# A nanobody against a copper-binding protein from Planctomycetota

The target was a copper-binding protein from Planctomycetota, or possibly one domain of it. The site lay across several strands and their adjoining loops, where hydrophobic and charged residues sat side by side.

Target sequence: MQTSRRLLTLGIILGLGLAAGCQRGPSGKDAKGQSYELKGKVTAVDLKKPAVTLDHQDIPGLMKAMQMEFRVEDAKLLEGIKPGDEVKGELVKEDSGPVITRLQKTVREP

The binder was a nanobody (VHH) of 113 residues, numbered sequentially along the chain rather than by an antibody scheme.

Starting sequence: DVQLQASGGGSVQAGGSLRLSCVASQNISRFYSMGWYRQVPGSQRERVALIWGPLTFYAGSVEGRFTISRDNAKNSIYLQMNNLKPEDSAVYYCRADGKDSYWGQGTQVTVSS

Modelled complex:
Amino acid sequence: MQTSRRLLTLGIILGLGLAAGCQRGPSGKDAKGQSYELKGKVTAVDLKKPAVTLDHQDIPGLMKAMQMEFRVEDAKLLEGIKPGDEVKGELVKEDSGPVITRLQKTVREP
Amino acid sequence: DVQLQASGGGSVQAGGSLRLSCVASQNISRFYSMGWYRQVPGSQRERVALIWGPLTFYAGSVEGRFTISRDNAKNSIYLQMNNLKPEDSAVYYCRADGKDSYWGQGTQVTVSS
């Protein structure tokens, strides 16, 4: 998946005909099991994978704002979620990469 | 039913370089992540490098020396291994994670002093 910001600075891998340059993420032993707060607007939902595509805000220590598909840990997290919703959640690093472990709609404050 | 074929292993002297390739039998854009793992006999398999979405992650022991890359048109990922050390000797496996997870067969890397 490509991004409009930090991902486009895939200069470490650029110089090839590959479309899929990558930004280096955080590394080291402390990154295992690390959690990150996730906020954004839902652009798509896939109940079968299961996954959600978000136009997300910066995730400090992980990545810049972009639109990206995220795997969710449990399809029940997607219940009641639809395109256009503003959401917040938690992203946890696993051995196969980050996965959403919490996801809920944010309501506008009165 | 996804098959991953790893290749490119071999023997090199310390300080040398090798490039591993992993070709998938299906479109790799379907996976959330792909990566390289290595194992020496008697030890657990450890993650060496991972591509997840737009990001790459590396084990601390290979940071700055190894580079993972992806070529969607060829359904492949690669591991460029520079400045190899004897402790990098292992069987290297590629792995793909999507709805299900798949392992490739290993390719032996041997680095002599």

All structures and binding outcomes here were computed, not measured. Each trial made one substitution in the incumbent, the best design up to that point.

## CDR2 and the neighbouring Ser33

Trial 1, F57D, replaced a CDR2 phenylalanine that rested against the target's Gly25, Leu62 and Lys93. The prediction made it a heavy loser for binding. No reliable pose emerged, perhaps because a short, charged side chain could not cover Leu62 as the ring had.

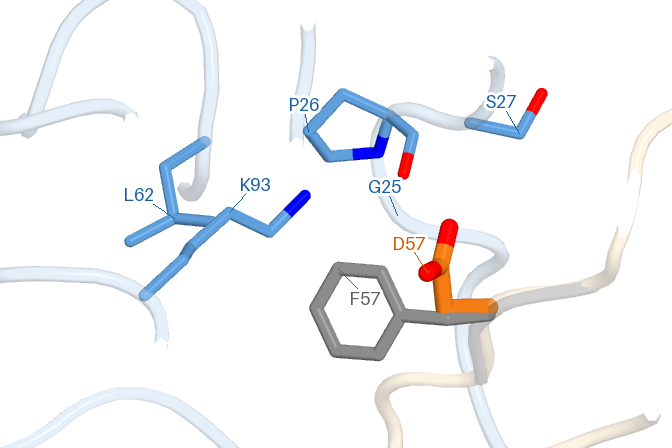
F57D overlaid on the earlier pose near Gly25, Leu62 and Lys93, with the old side chain gray, the new one orange and target residues blue. Throughout, dashed lines are the polar contacts of just the one model drawn; only those that persist from model to model count as bonds in the text.

Trial 2, W52L, changed the tryptophan that lay against the target's Met63, Met68, Phe70, Gly97 and Pro98 and hydrogen-bonded to the Pro98 backbone. Incorporating it was predicted to reduce affinity sharply. The binder could not be placed with confidence. Leucine, though hydrophobic, was probably too small to span this patch.

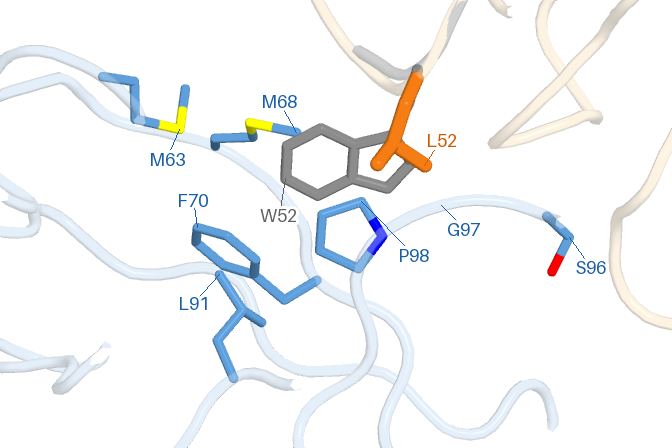
W52L overlaid on the earlier pose near the target's Met63, Met68, Phe70 and Pro98.

Trial 3, L50H, altered a CDR2 leucine in contact with the target's Ser96. The computed result was weaker binding. The nanobody took a different pose, in which histidine only grazed Ser96 and Pro98, suggesting that a flat, polar ring fitted less well than leucine.

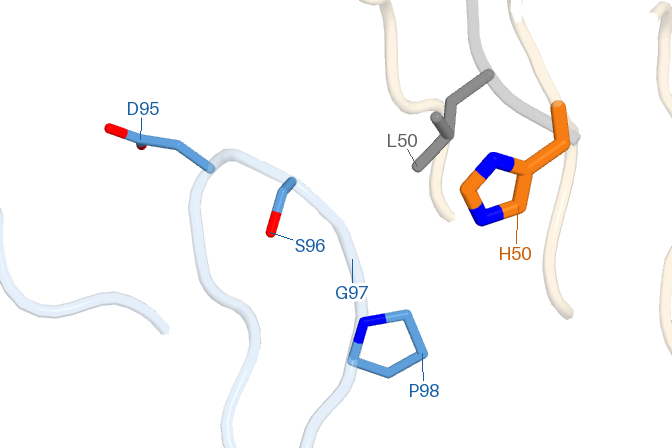
L50H beside the target's Asp95, Ser96, Gly97 and Pro98.

Trial 4, I51Y, concerned a CDR2 isoleucine with no consistent target contact. The variant was predicted to bind far worse, and it had no dependable pose. Contacts did not explain this, although a bulky ring may have disturbed the base of the loop.

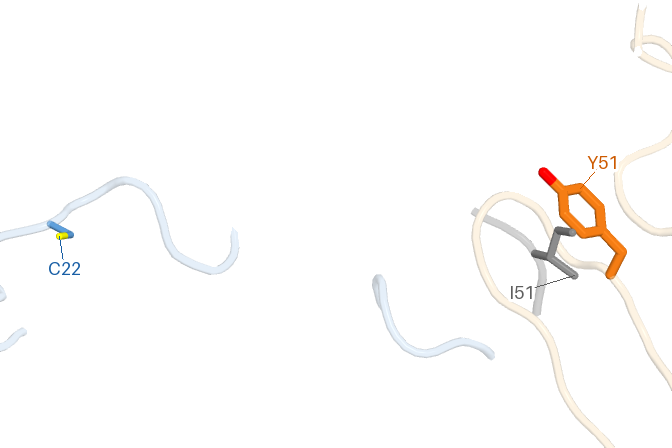
I51Y with the target's Cys22.

Trial 5, S33T, added a methyl group to the CDR1 serine that hydrogen-bonded to the target's Ser96 backbone. With it, the modelled binder appeared to bind much less tightly. No convincing complex formed. Threonine kept a hydroxyl, so its branching may have crowded a close approach to the target's main chain.

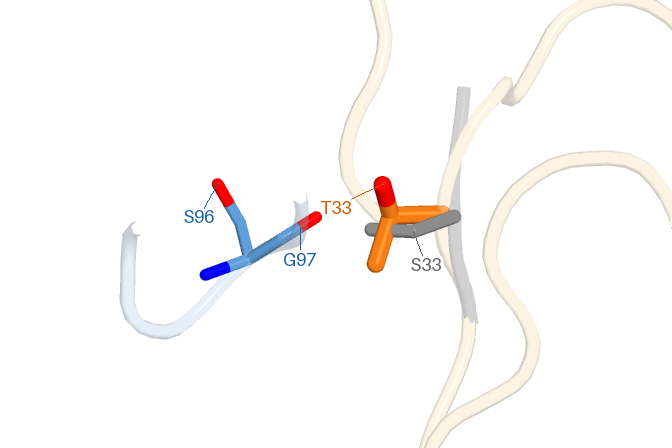
S33T overlaid on the earlier pose beside the target's Ser96 and Gly97.

Trial 6, L55Y, replaced the CDR2 leucine touching the target's Gln23, Leu62 and Met63. Relative to the incumbent, it greatly weakened the predicted association. The pose was left uncertain, possibly because a long aromatic side chain could not be accommodated there.

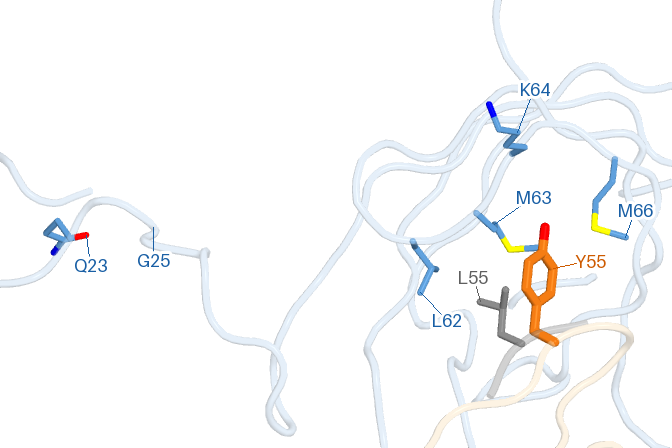
L55Y near the target's Gln23, Leu62, Met63 and Met66.

Trial 7, P54R, changed the CDR2 proline nestled against the target's Leu7, Met63, Met66 and Met68. By prediction, it counted as a loser for binding. In a different pose, arginine touched Leu62 and made a backbone-to-backbone hydrogen bond with it. This apparently did not make up for losing a compact, nonpolar ring against the methionines.

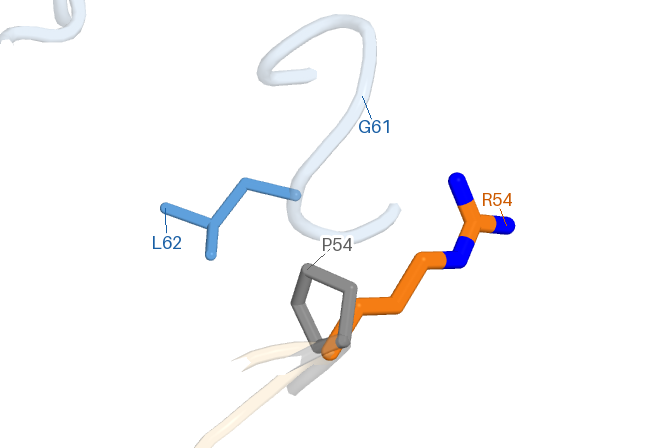
P54R near the target's Gly61 and Leu62, with the old binder overlaid on the new pose.

Trial 8, T56S, removed a methyl group from a CDR2 threonine whose backbone hydrogen-bonded to that of the target's Gly25. Incorporating it was expected to boost affinity, and the variant became the incumbent. The pose shifted, and Ser56 kept no regular target contact. The gain had no direct explanation in the contacts, but an unbranched residue may have let the loop settle more favorably.

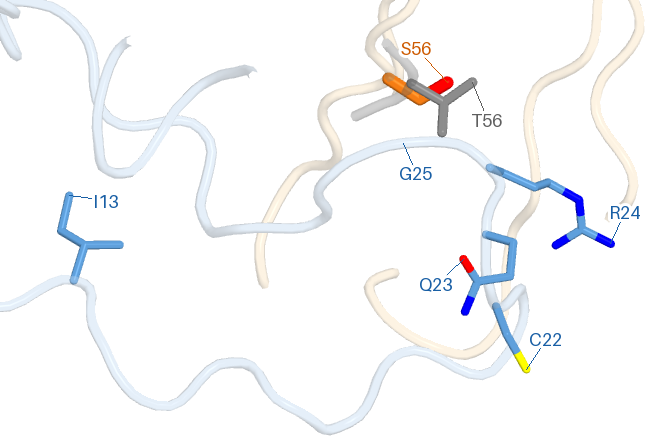
T56S near the target's Cys22, Gln23, Arg24 and Gly25.

## CDR1 and CDR3 facing Arg71 and Ser96

Trial 9, Y32Q, replaced the CDR1 tyrosine that leaned on the target's Arg71 and hydrogen-bonded to it. The calculation gave much weaker binding. In a shifted pose, glutamine merely brushed Glu69, Phe70 and Arg71. Aromatic rings pair well with arginine, and a flexible amide was probably a poor stand-in.

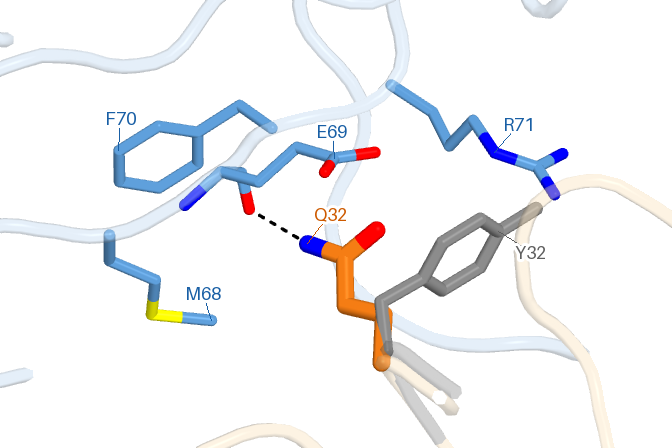
Y32Q near the target's Glu69, Phe70 and Arg71, with the old binder overlaid on the new pose.

Trial 10, G98T, gave a side chain to a CDR3 glycine that had no lasting contact with the target. The variant probably bound about equally well, according to the model, and was not retained. As the pose shifted, threonine just reached the target's Arg71, and the binder's Arg95 formed a salt bridge with the target's Asp95. Neither brought a clear net benefit.

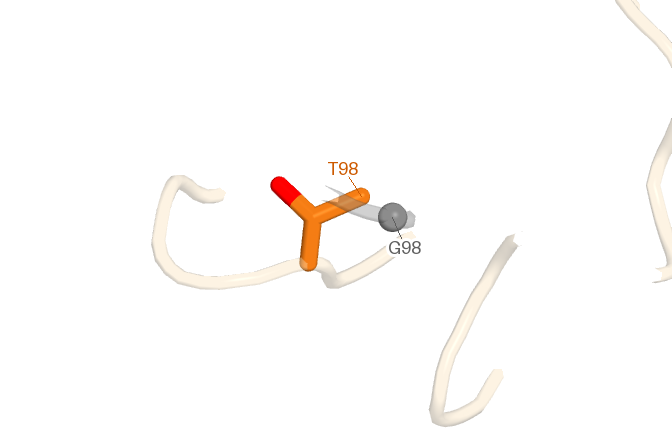
G98T, with no target residue close enough to be drawn.

Trial 11, D97N, neutralized a CDR3 aspartate lying against the target's Ser96. With it, the binder appeared in the prediction to bind more tightly, so the new incumbent carried T56S/D97N. Asparagine still touched Ser96. The pose shifted, the binder's Trp52 lost contact with the target's Gly97, and the salt bridge from binder Arg95 to target Asp95 formed. Because that bridge had also accompanied G98T, it was unlikely to be the whole reason. Removing a negative charge near the target's acidic Glu94 and Asp95 may have helped.

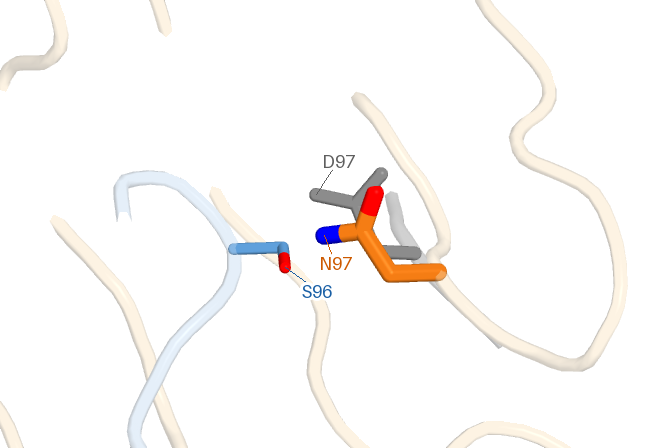
D97N beside the target's Ser96.

## The methionine patch and its surroundings

Trial 12, W52F, shrank the binder's tryptophan, which now contacted the target's Leu62, Met63, Met68, Phe70 and Pro98. Relative to the incumbent, it severely weakened the computed association. Phenylalanine held Met68, Phe70 and Pro98 in a shifted pose but missed Leu62 and Met63, and the binder's Pro54 also lost Met63. Taken with W52L, this suggested that the patch needed the full breadth of the indole.

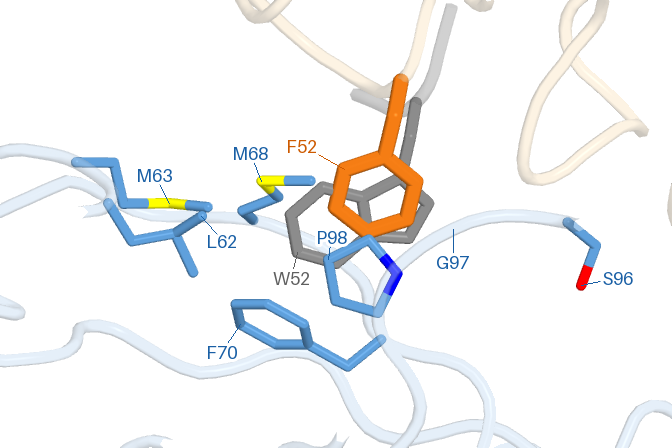
W52F among the target's Leu62, Met63, Met68, Phe70 and Pro98.

Trial 13, S33P, replaced the binder's serine, still hydrogen-bonded to the target's Ser96 backbone. The model marked it as a loser by a wide margin and found no trustworthy pose. Proline lacks a hydroxyl and constrains the main chain. With S33T, this pointed to a need for a small, unbranched hydrogen-bonding residue.

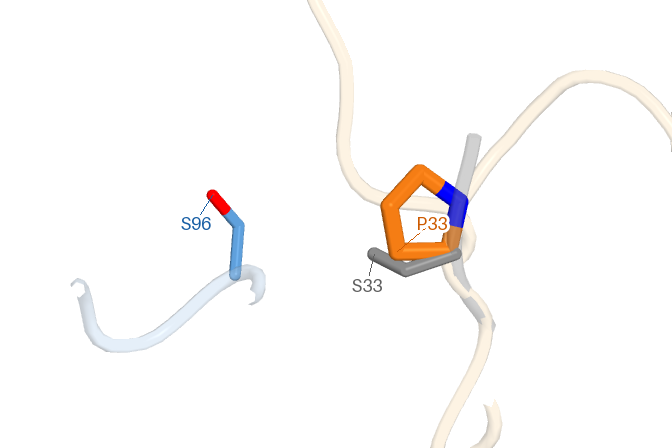
S33P overlaid on the earlier pose beside the target's Ser96.

Trial 14, Y32F, removed the hydroxyl from the binder's tyrosine, which touched and hydrogen-bonded to the target's Arg71. Incorporating it was predicted to raise affinity, and it joined T56S/D97N in the incumbent. The pose shifted, and phenylalanine lay against Lys49, Ala51, Glu69 and Arg71. The ring evidently mattered more than the hydrogen bond, perhaps because it could now settle on Ala51 and the nonpolar stems of the charged side chains.

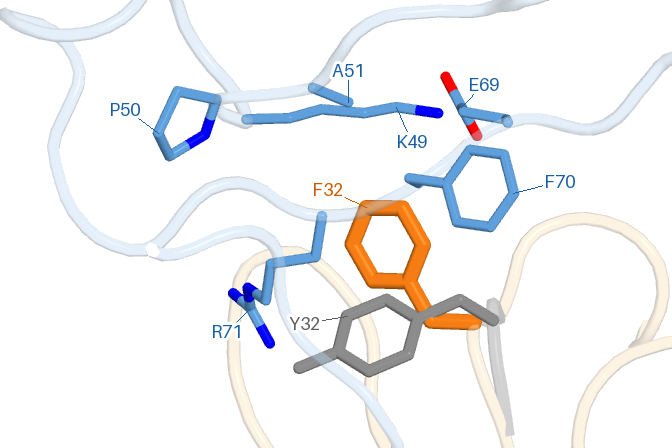
Y32F near the target's Lys49, Ala51, Glu69 and Arg71, with the old binder overlaid on the new pose.

Trial 15, L55F, enlarged the binder's leucine, whose remaining target contact was Leu62. The computed outcome was weaker binding. Phenylalanine reached Gln23, Met63 and Met66 instead, but the pose shifted: the binder's Phe32 lost Glu69, Pro54 lost Met63, and Phe57 lost Lys93. Consistent with L55Y, an aromatic ring here seemed to push the rest of the interface out of place.

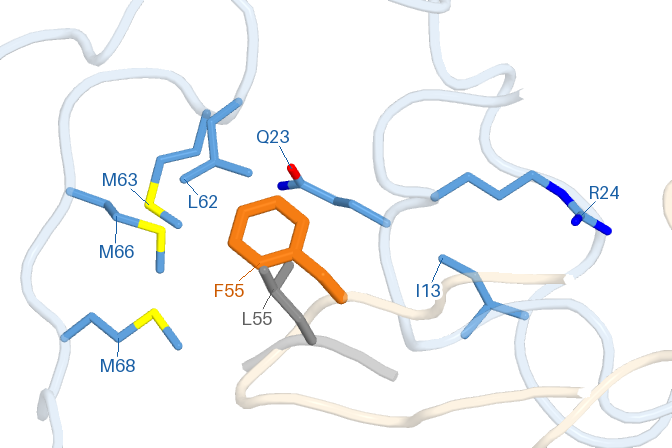
L55F near the target's Gln23, Leu62, Met63 and Met66.

Trial 16, F32E, put an acid in place of the binder's ring against the target's Lys49, Ala51, Glu69 and Arg71. The variant was expected to bind far worse, and no credible pose was found. Glutamate might have paired with the lysine or arginine, but it would also have faced Glu69. Like glutamine, it lacked the flat surface that this position seemed to need.

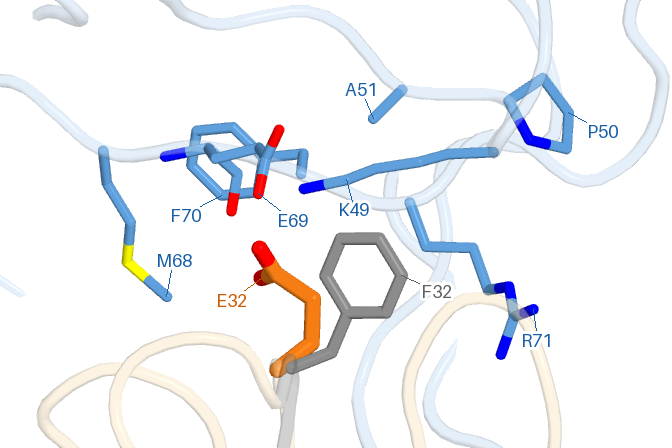
F32E overlaid on the earlier pose near the target's Lys49, Ala51, Glu69 and Arg71.

Trial 17, S56G, removed the side chain of a CDR2 serine with no stable target contact. With it, the modelled binder appeared to bind about as tightly, and the incumbent stayed. Glycine likewise made no persistent contact, although the binder's Lys99 gained a hydrogen bond to the target's Lys48 backbone. The serine hydroxyl therefore seemed dispensable.

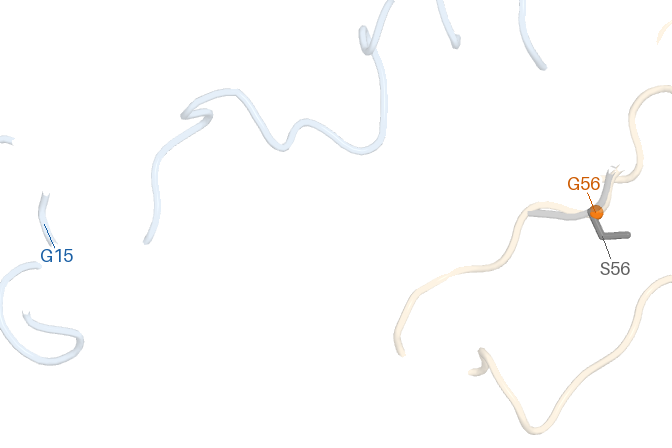
S56G with the target's Gly15.

## The interface as a whole

The best design carried Y32F/T56S/D97N. It was predicted to bind far better than the starting nanobody, with a confidently modelled interface.

Final sequence: DVQLQASGGGSVQAGGSLRLSCVASQNISRFFSMGWYRQVPGSQRERVALIWGPLSFYAGSVEGRFTISRDNAKNSIYLQMNNLKPEDSAVYYCRANGKDSYWGQGTQVTVSS

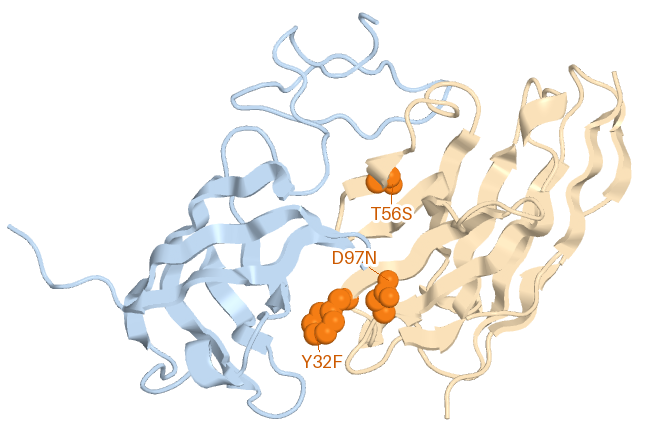
The final complex, with the target pale blue, the binder pale orange and the side chains that differ from the start as orange spheres.

The predictions favored a closely fitted hydrophobic CDR2 over the target's Leu62, Met63, Met66, Met68, Phe70 and Pro98. The binder's Trp52 supplied the broad ring, Pro54 sat against the methionines, Leu55 touched Leu62, and Phe57 covered Leu62, Lys93 and Pro98. Beside this patch, the target's Lys49, Ala51, Glu69 and Arg71 were best served by an aromatic ring without a hydroxyl at binder position 32.

Around the target's Ser96, the models preferred serine at binder position 33 for the backbone hydrogen bond, leucine at 50 and a neutral amide at 97. The binder's Tyr37 and Arg95 engaged the target's Asp95, and its Arg47 hydrogen-bonded to the backbone of Glu94 and Asp95, although these three binder positions were never varied. Position 56 did best with a small, unbranched residue, while 98 accepted glycine or threonine.

The predictions argued against smaller side chains at binder position 52, aromatic rings at 51 or 55, histidine at 50, and threonine or proline at 33. They also disfavored trading the rings at 32, 54 or 57 for the polar or charged side chains tried there.